# An antibody against a fungal TUDOR domain protein

An arginine on a loop, followed by two glycines, marks this site on the hypervirulence associated protein TUDOR domain-containing protein from leotiomyceta. The binder is an antibody Fv. All structures and binding effects here are model predictions, and experiments might disagree.

Target: MPKHTIQDKMDQPIQEGDYAFTRVRGGSHHGKVQKIVTDEEEAEQEDVKNPPKVIYSDQHGHQVARNPETLEKTQPEE

Starting design: VH: EVKLEESGGGLVQPGGSMKLSCVASGFTFDDVYMNWVRQSPEKGLDWVAEIKAKGEGGVTHYAESVKGRFTISRDDSKNSVYLQMNNLRPEDTGIYYCTPLNEYIQYWGQGTLVTVSA VL: DVVMTQTPLSLPVSLGDQASISCRSSQSLLNEDGDNLLHWFLQKPGQSPKLLIYKASDRFSGVPERFSGSGSGTDFTLKISRVEAEDLGVYFCSQLLGSTITFGGGTKLEIK

Here is the predicted structure of the unmutated complex.
Amino acid sequence: MPKHTIQDKMDQPIQEGDYAFTRVRGGSHHGKVQKIVTDEEEAEQEDVKNPPKVIYSDQHGHQVARNPETLEKTQPEE
Amino acid sequence: EVKLEESGGGLVQPGGSMKLSCVASGFTFDDVYMNWVRQSPEKGLDWVAEIKAKGEGGVTHYAESVKGRFTISRDDSKNSVYLQMNNLRPEDTGIYYCTPLNEYIQYWGQGTLVTVSA
Amino acid sequence: DVVMTQTPLSLPVSLGDQASISCRSSQSLLNEDGDNLLHWFLQKPGQSPKLLIYKASDRFSGVPERFSGSGSGTDFTLKISRVEAEDLGVYFCSQLLGSTITFGGGTKLEIK
Repeated sequence: MPKHTIQDKMDQPIQEGDYAFTRVRGGSHHGKVQKIVTDEEEAEQEDVKNPPKVIYSDQHGHQVARNPETLEKTQPEE
Repeated sequence: EVKLEESGGGLVQPGGSMKLSCVASGFTFDDVYMNWVRQSPEKGLDWVAEIKAKGEGGVTHYAESVKGRFTISRDDSKNSVYLQMNNLRPEDTGIYYCTPLNEYIQYWGQGTLVTVSA
Repeated sequence: DVVMTQTPLSLPVSLGDQASISCRSSQSLLNEDGDNLLHWFLQKPGQSPKLLIYKASDRFSGVPERFSGSGSGTDFTLKISRVEAEDLGVYFCSQLLGSTITFGGGTKLEIK
């Protein structure tokens, strides 16, 4: 059972299937959360660093991995 | 498949003007910042200008060496970005690329050659 | 502006050798996520640059596993474990943390 709630930058709970948004240098990225990685073993398996990370495929088809506190839970664009 | 196609380069005299165009496809253009980067043997790769997404105000930013002489613009209906270059100098010579430079997206076209010479 | 220093300028190798290229920045490239905003790309002769590694260590789609990136903060390394002919060209690093984008001077990987 998950004991810890992963929260976005606005302290909203976020989980697989939710929609995420972030703005970085060079533009915005958004997509449906595919995986949330919370420990180093999961991070190694997913080839990401510095858990926790929220992983989604963005609107361009690229994998995006962000710290939960730097992203925003959103609604789908329509 | 991402494609970026620069055009409009050529030979121009010092003091002259030229407008470069870039047509993009294969990614969502309207939420990506676009950049012009130039390459010359003397200076290597040299960032020139950036234009932000229209939803973020379309704000422009320029390298100091081109500020006041170059204007970047975009037309999202045509998936295009432009670079108006005025008062050109020999040191502006190079291959000009349009490119979305961010931490997750980086694609380059073939470039268009600009030669500023008498 | 963040100054990017890349060494060596020329790297002669035999096919099958390991190659190592260094990039150093004048300021830390760590962002608020703990990611290093340092990219590596390859420009083959007569071609435009192509992305190899983003955020210091993440291989871009389709990039072979023989390419690996490492480092953090100000010191970064690109390694090629077994150089193939298709790997020849000029390698550049770039930083994307600052308000401007700056590039290393390049490393030409060539056959000795």

Numbering is sequential along each chain. HC and LC mark the binder's heavy and light chains; unmarked residues are the target's. Each step is compared with the parent, the best design so far.

## CDR-H3 and CDR-L2

What do N to D at HC position 102 and D to Y at LC position 58 do to affinity? They are predicted to raise it, and both carry forward. HC D102 keeps the H29 hydrogen bond and G26 packing, losing a bond to the G26 backbone but reaching V24. LC D58 only grazed the like-charged D47, whereas tyrosine rests against V48 and bonds to the K49 backbone. Either replacement could be responsible.

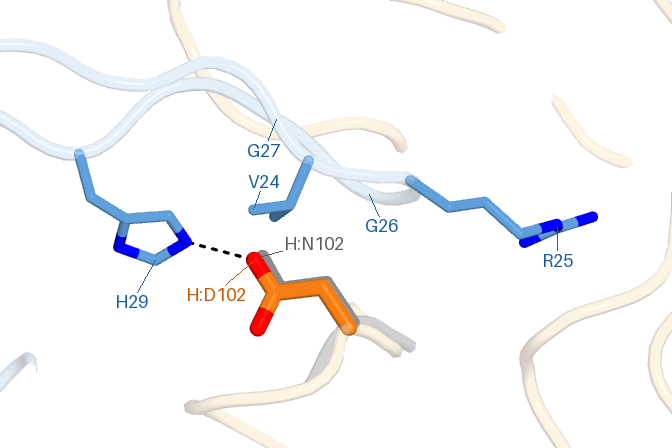
N to D at HC position 102 near target G26 and H29, with the old side chain gray, the new orange and target residues blue. Throughout, dashed lines are the polar contacts of just the one model drawn; only those that persist from model to model count as bonds in the text.

Is I to A at HC position 105 an upgrade? Yes, a predicted upgrade, and it joins the parent. Both side chains touch H62, but with alanine, HC E103 gains a backbone bond to R25 and HC D31 trades its S28 bond for one to H60. Less bulk may let the loops settle better.

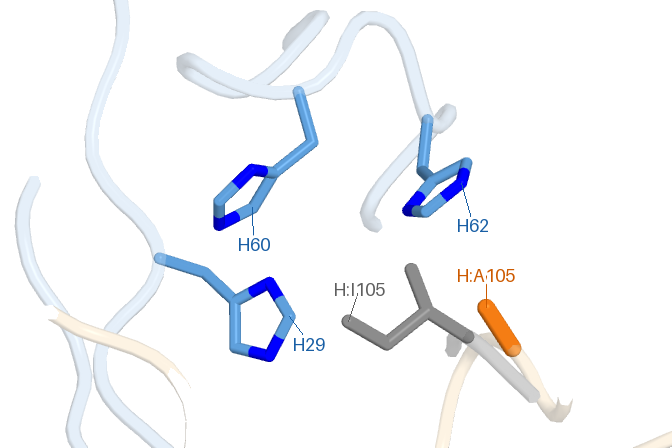
I to A at HC position 105, with H29, H60 and H62.

## Around R25 and R66

Do Y to T at HC position 33, L to D at LC position 96 and I to Y at LC position 101 destabilize the association? Yes, greatly, in the model, which finds no reliable binding arrangement. In the parent, HC Y33 covers G26 and G27, LC I101 lies against R25 and LC L96 brushes it. Reshaping all three may spoil the loop's cradle.

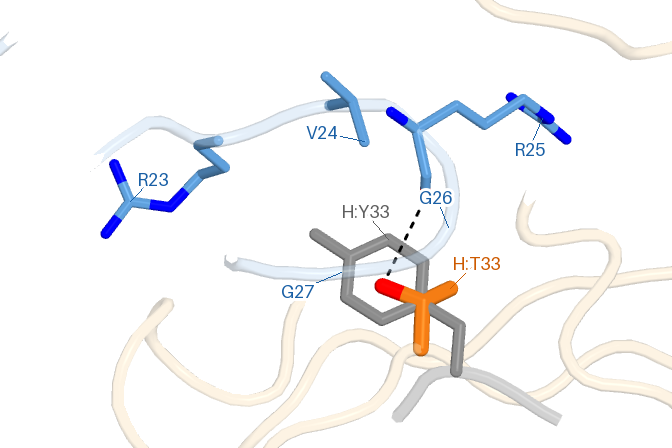
Y to T at HC position 33, with R25, G26 and G27.

Good or bad for binding: Y to N at HC position 107 with D to K at LC position 33? Very bad, by prediction, with no trustworthy placement. HC Y107 had hydrogen-bonded to H62, while LC D33 paired with R66 and bonded to N67 and T70. Lysine would plausibly repel R66.

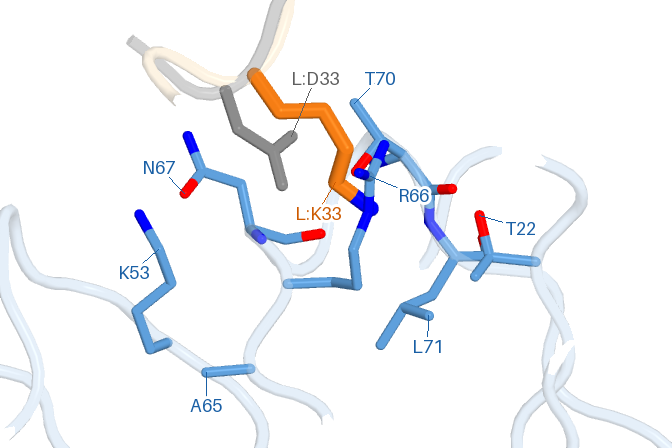
D to K at LC position 33, laid onto the parent's pose, with R66, N67 and T70.

Does the binder bind better with S to P at LC position 99 and I to G at LC position 101? No, it is predicted to bind far worse. Proline preserves the backbone bond to R25, but glycine gives up isoleucine's packing there, and HC E103 loses its R25 bond. The arginine probably needs that nonpolar support.

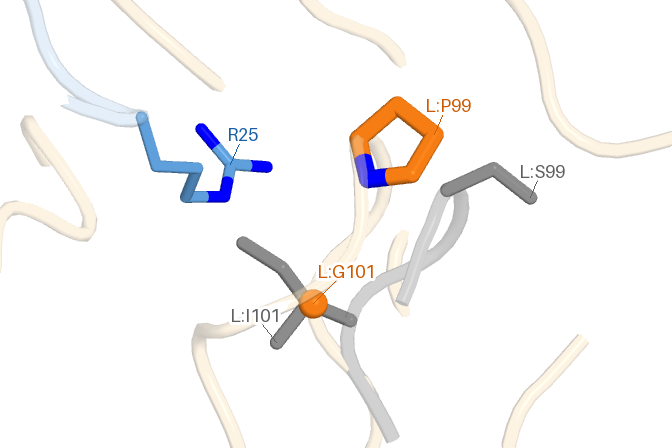
S to P at LC position 99 and I to G at LC position 101, with R25.

## The flanks and the glycine loop

What happens to affinity with L to T at HC position 101 and Y to D at LC position 58? Predicted affinity falls sharply. Threonine, like leucine, only skims R25 and G26. Restoring aspartate removes tyrosine's packing on V48 and K49 and its hydrogen bond, suggesting that the ring matters, though CDR-H3 loses contacts too.

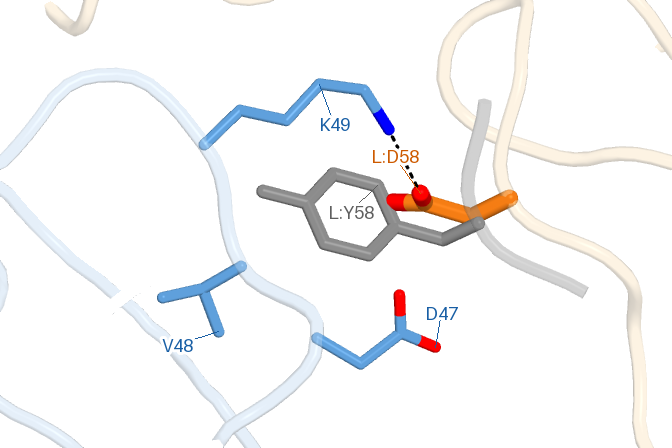
Y to D at LC position 58, with D47, V48 and K49.

Is D to E at HC position 31, together with E to T at HC position 50, an upgrade? No, a predicted downgrade. The longer HC E31 keeps Q59 and exchanges its H60 bond for S28 and H30. HC T50, short and neutral, loses the salt bridge to R25, which seems the likelier cost.

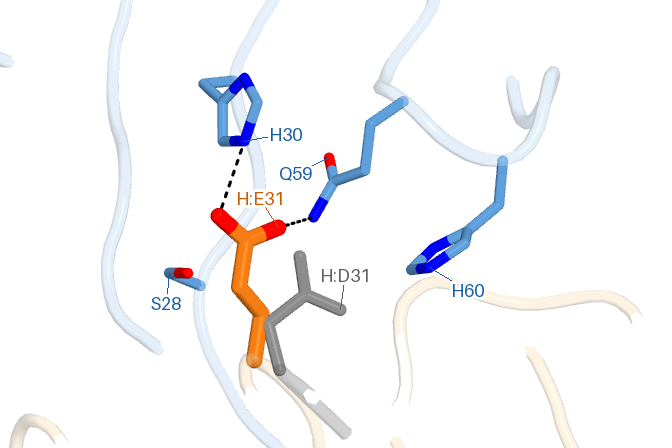
D to E at HC position 31, with S28, H30, Q59 and H60.

Do Y to P at HC position 33 and Y to F at HC position 107 make the complex less stable? Yes, much less in the prediction, and no convincing pose emerges. Proline lacks the backbone NH that may serve HC Y33's bond to G26. Phenylalanine lacks the hydroxyl for bonding to H62. Either loss could matter.

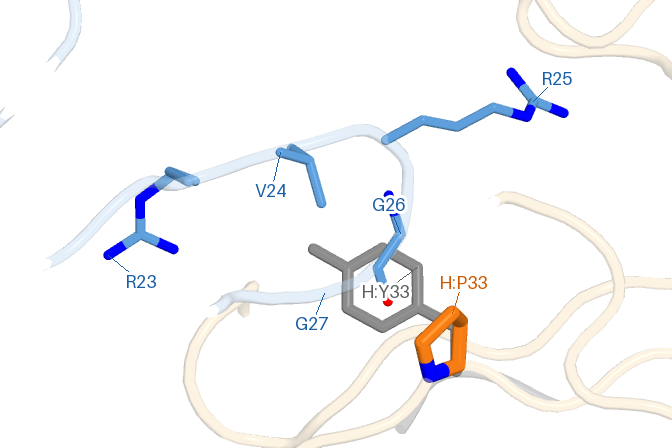
Y to P at HC position 33, with R25, G26 and G27.

Good or bad: Y to Q at HC position 33, Y to V at LC position 58 and G to D at LC position 98? Very bad for predicted binding. Glutamine keeps the G26 backbone bond but packs against R25 instead of G27. Valine loses tyrosine's hold on V48 and K49, and LC D98 loses glycine's backbone bond to R25. A complementary charge apparently guarantees little.

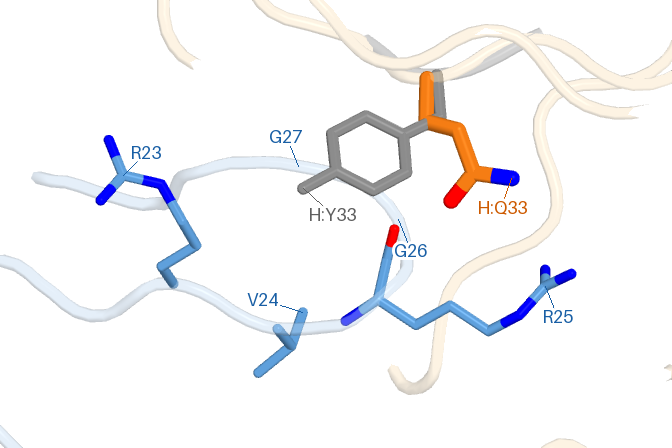
Y to Q at HC position 33, with R25, G26 and G27.

## CDR-H2 and the central loops

Is binding better with E to D at HC position 56, Q to A at HC position 106 and N to S at LC position 36? Yes, better in the model, and all three enter the parent. The shorter acid retains the packing and salt bridge with R23; the other two positions make no lasting target contact before or after. HC D102 gains a bond to the G27 backbone, but the contacts cannot say which replacement helps.

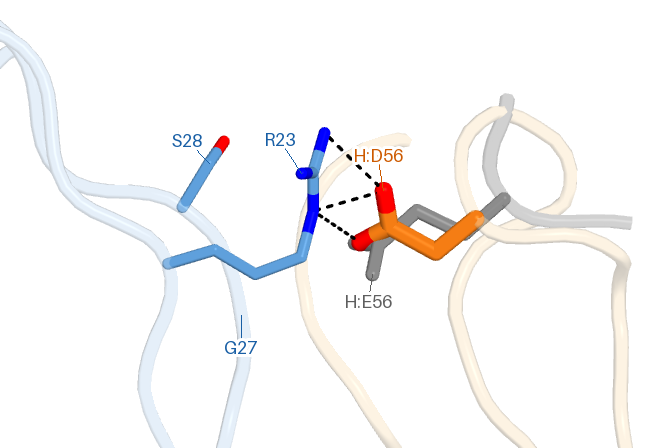
E to D at HC position 56, with R23, G27 and S28.

How does affinity respond to Y to H at position 33, D to Q at position 56 and Y to N at position 104, all in HC? It is predicted to drop steeply. Histidine keeps tyrosine's contacts. HC Q56 exchanges the R23 salt bridge for a G27 backbone bond, and HC N104 loses the ring's packing across H29, V64 and R66 and its bond to A65. Those two losses probably dominate.

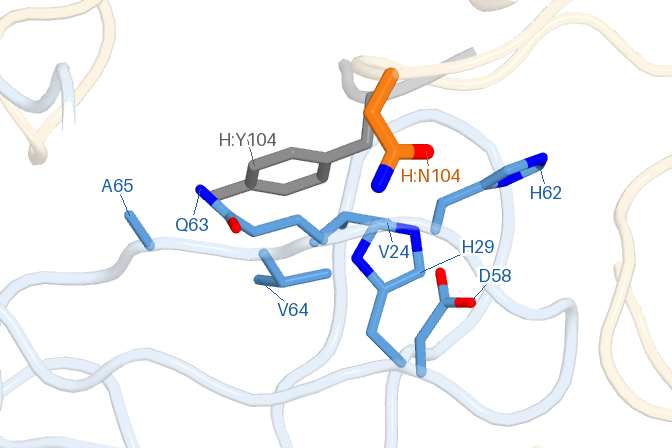
Y to N at HC position 104, with H29, V64 and A65.

Are E to M at HC position 103, L to Y at LC position 96 and S to Y at LC position 99 an upgrade? No, a computed downgrade. Methionine keeps the V24 packing and R25 backbone bond but cannot form glutamate's salt bridge with R66. The backbone bond to R25 survives at LC Y99 but not at LC Y96, so the added rings seem to offer little.

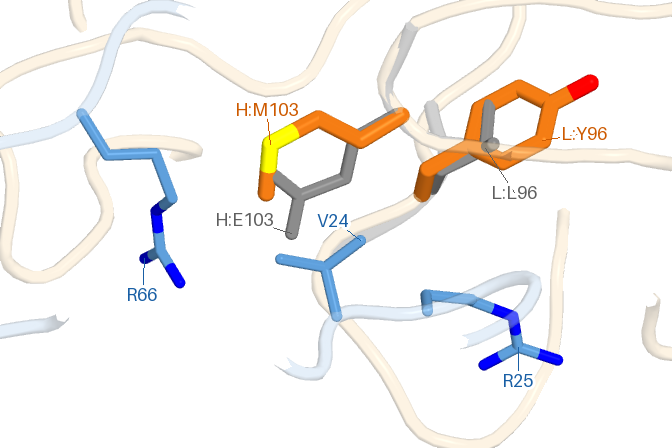
E to M at HC position 103 and L to Y at LC position 96, with V24, R25 and R66.

## CDR-H1 and its neighbors

Do Y to W at HC position 33 and F to Y at LC position 60 make the association less stable? No, predicted stability is about the same, and the parent stays. Tryptophan retains the G26 and G27 contacts and adds R25, so a larger ring appears tolerated. Either ring at LC position 60 just grazes H62.

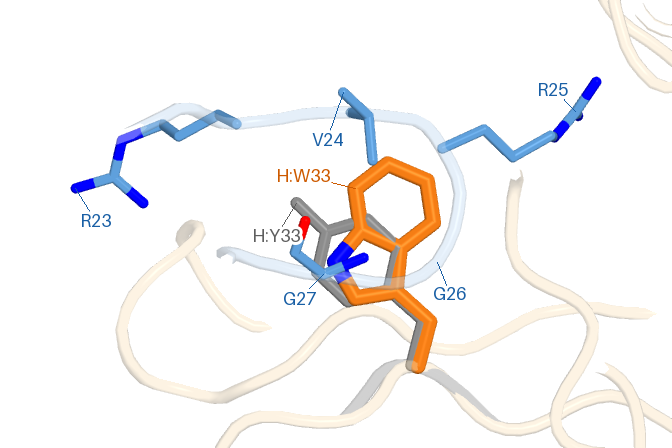
Y to W at HC position 33, with R25, G26 and G27.

Good or bad for binding: T to K at HC position 28, D to A at HC position 31 and Y to V at LC position 58? Very bad, the model says. HC K28 gains contacts with Q59 and H60, but HC A31 loses aspartate's hydrogen bonds to both, bonding only to the S28 backbone. Valine again leaves V48 and K49. The gains apparently cannot cover the losses.

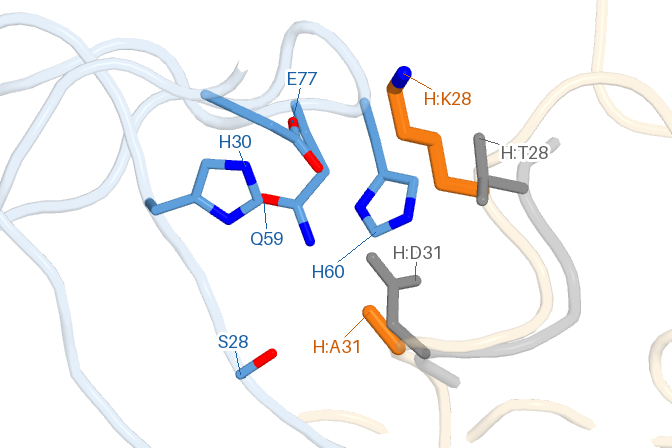
D to A at HC position 31 and T to K at HC position 28, with S28, Q59 and H60.

Does the binder do better with Y to D at position 33, D to N at position 102 and A to L at position 105, all in HC? No, predicted binding is far worse, and the pose moves. HC D33 keeps G26 but loses G27, HC N102 trades its H29 and G27 bonds for one to S28, and HC L105 leaves H62. Renewed bulk at HC position 105 may contribute to the shift.

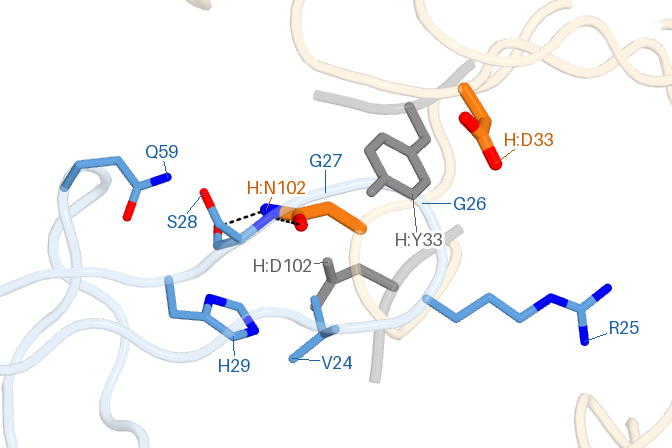
D to N at HC position 102 and Y to D at HC position 33, with G26, G27, S28 and H29.

## What the target wants

The best design comes from step 10 and carries HC D56, D102, A105 and A106 with LC S36 and Y58. It is predicted to bind far better than the start, with a confidently modelled interface.

Final design: VH: EVKLEESGGGLVQPGGSMKLSCVASGFTFDDVYMNWVRQSPEKGLDWVAEIKAKGDGGVTHYAESVKGRFTISRDDSKNSVYLQMNNLRPEDTGIYYCTPLDEYAAYWGQGTLVTVSA VL: DVVMTQTPLSLPVSLGDQASISCRSSQSLLNEDGDSLLHWFLQKPGQSPKLLIYKASYRFSGVPERFSGSGSGTDFTLKISRVEAEDLGVYFCSQLLGSTITFGGGTKLEIK

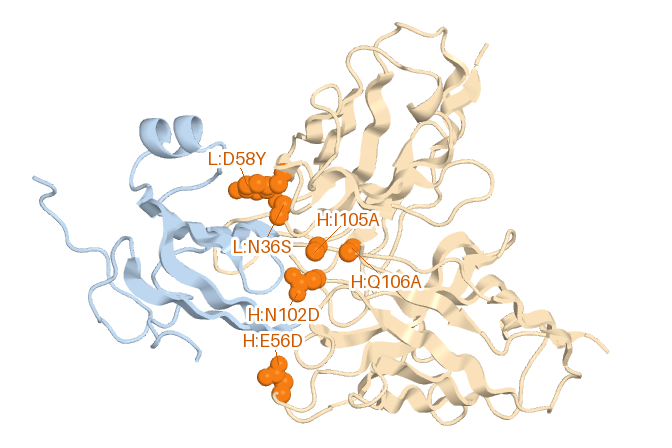
The final complex, target pale blue and binder pale orange, with side chains that differ from the start as orange spheres.

Most steps combine replacements, so individual preferences are largely inferred. The predictions favor acids facing the arginines: HC D56 for R23, HC E50 for R25, and HC E103 and LC D33 for R66. R25 also suits the packing of LC I101 and backbone bonds from LC L96, G98 and S99.

They favor a large ring at HC position 33 over the glycines, and tyrosines at HC 104 against H29 and V64, HC 107 by H62, and LC 58 against V48 and K49. HC D31 and D102 supply hydrogen bonds, and HC position 105 does best small. The predictions argue against neutralizing or reversing those acids, shrinking those rings, or stripping away the support around R25.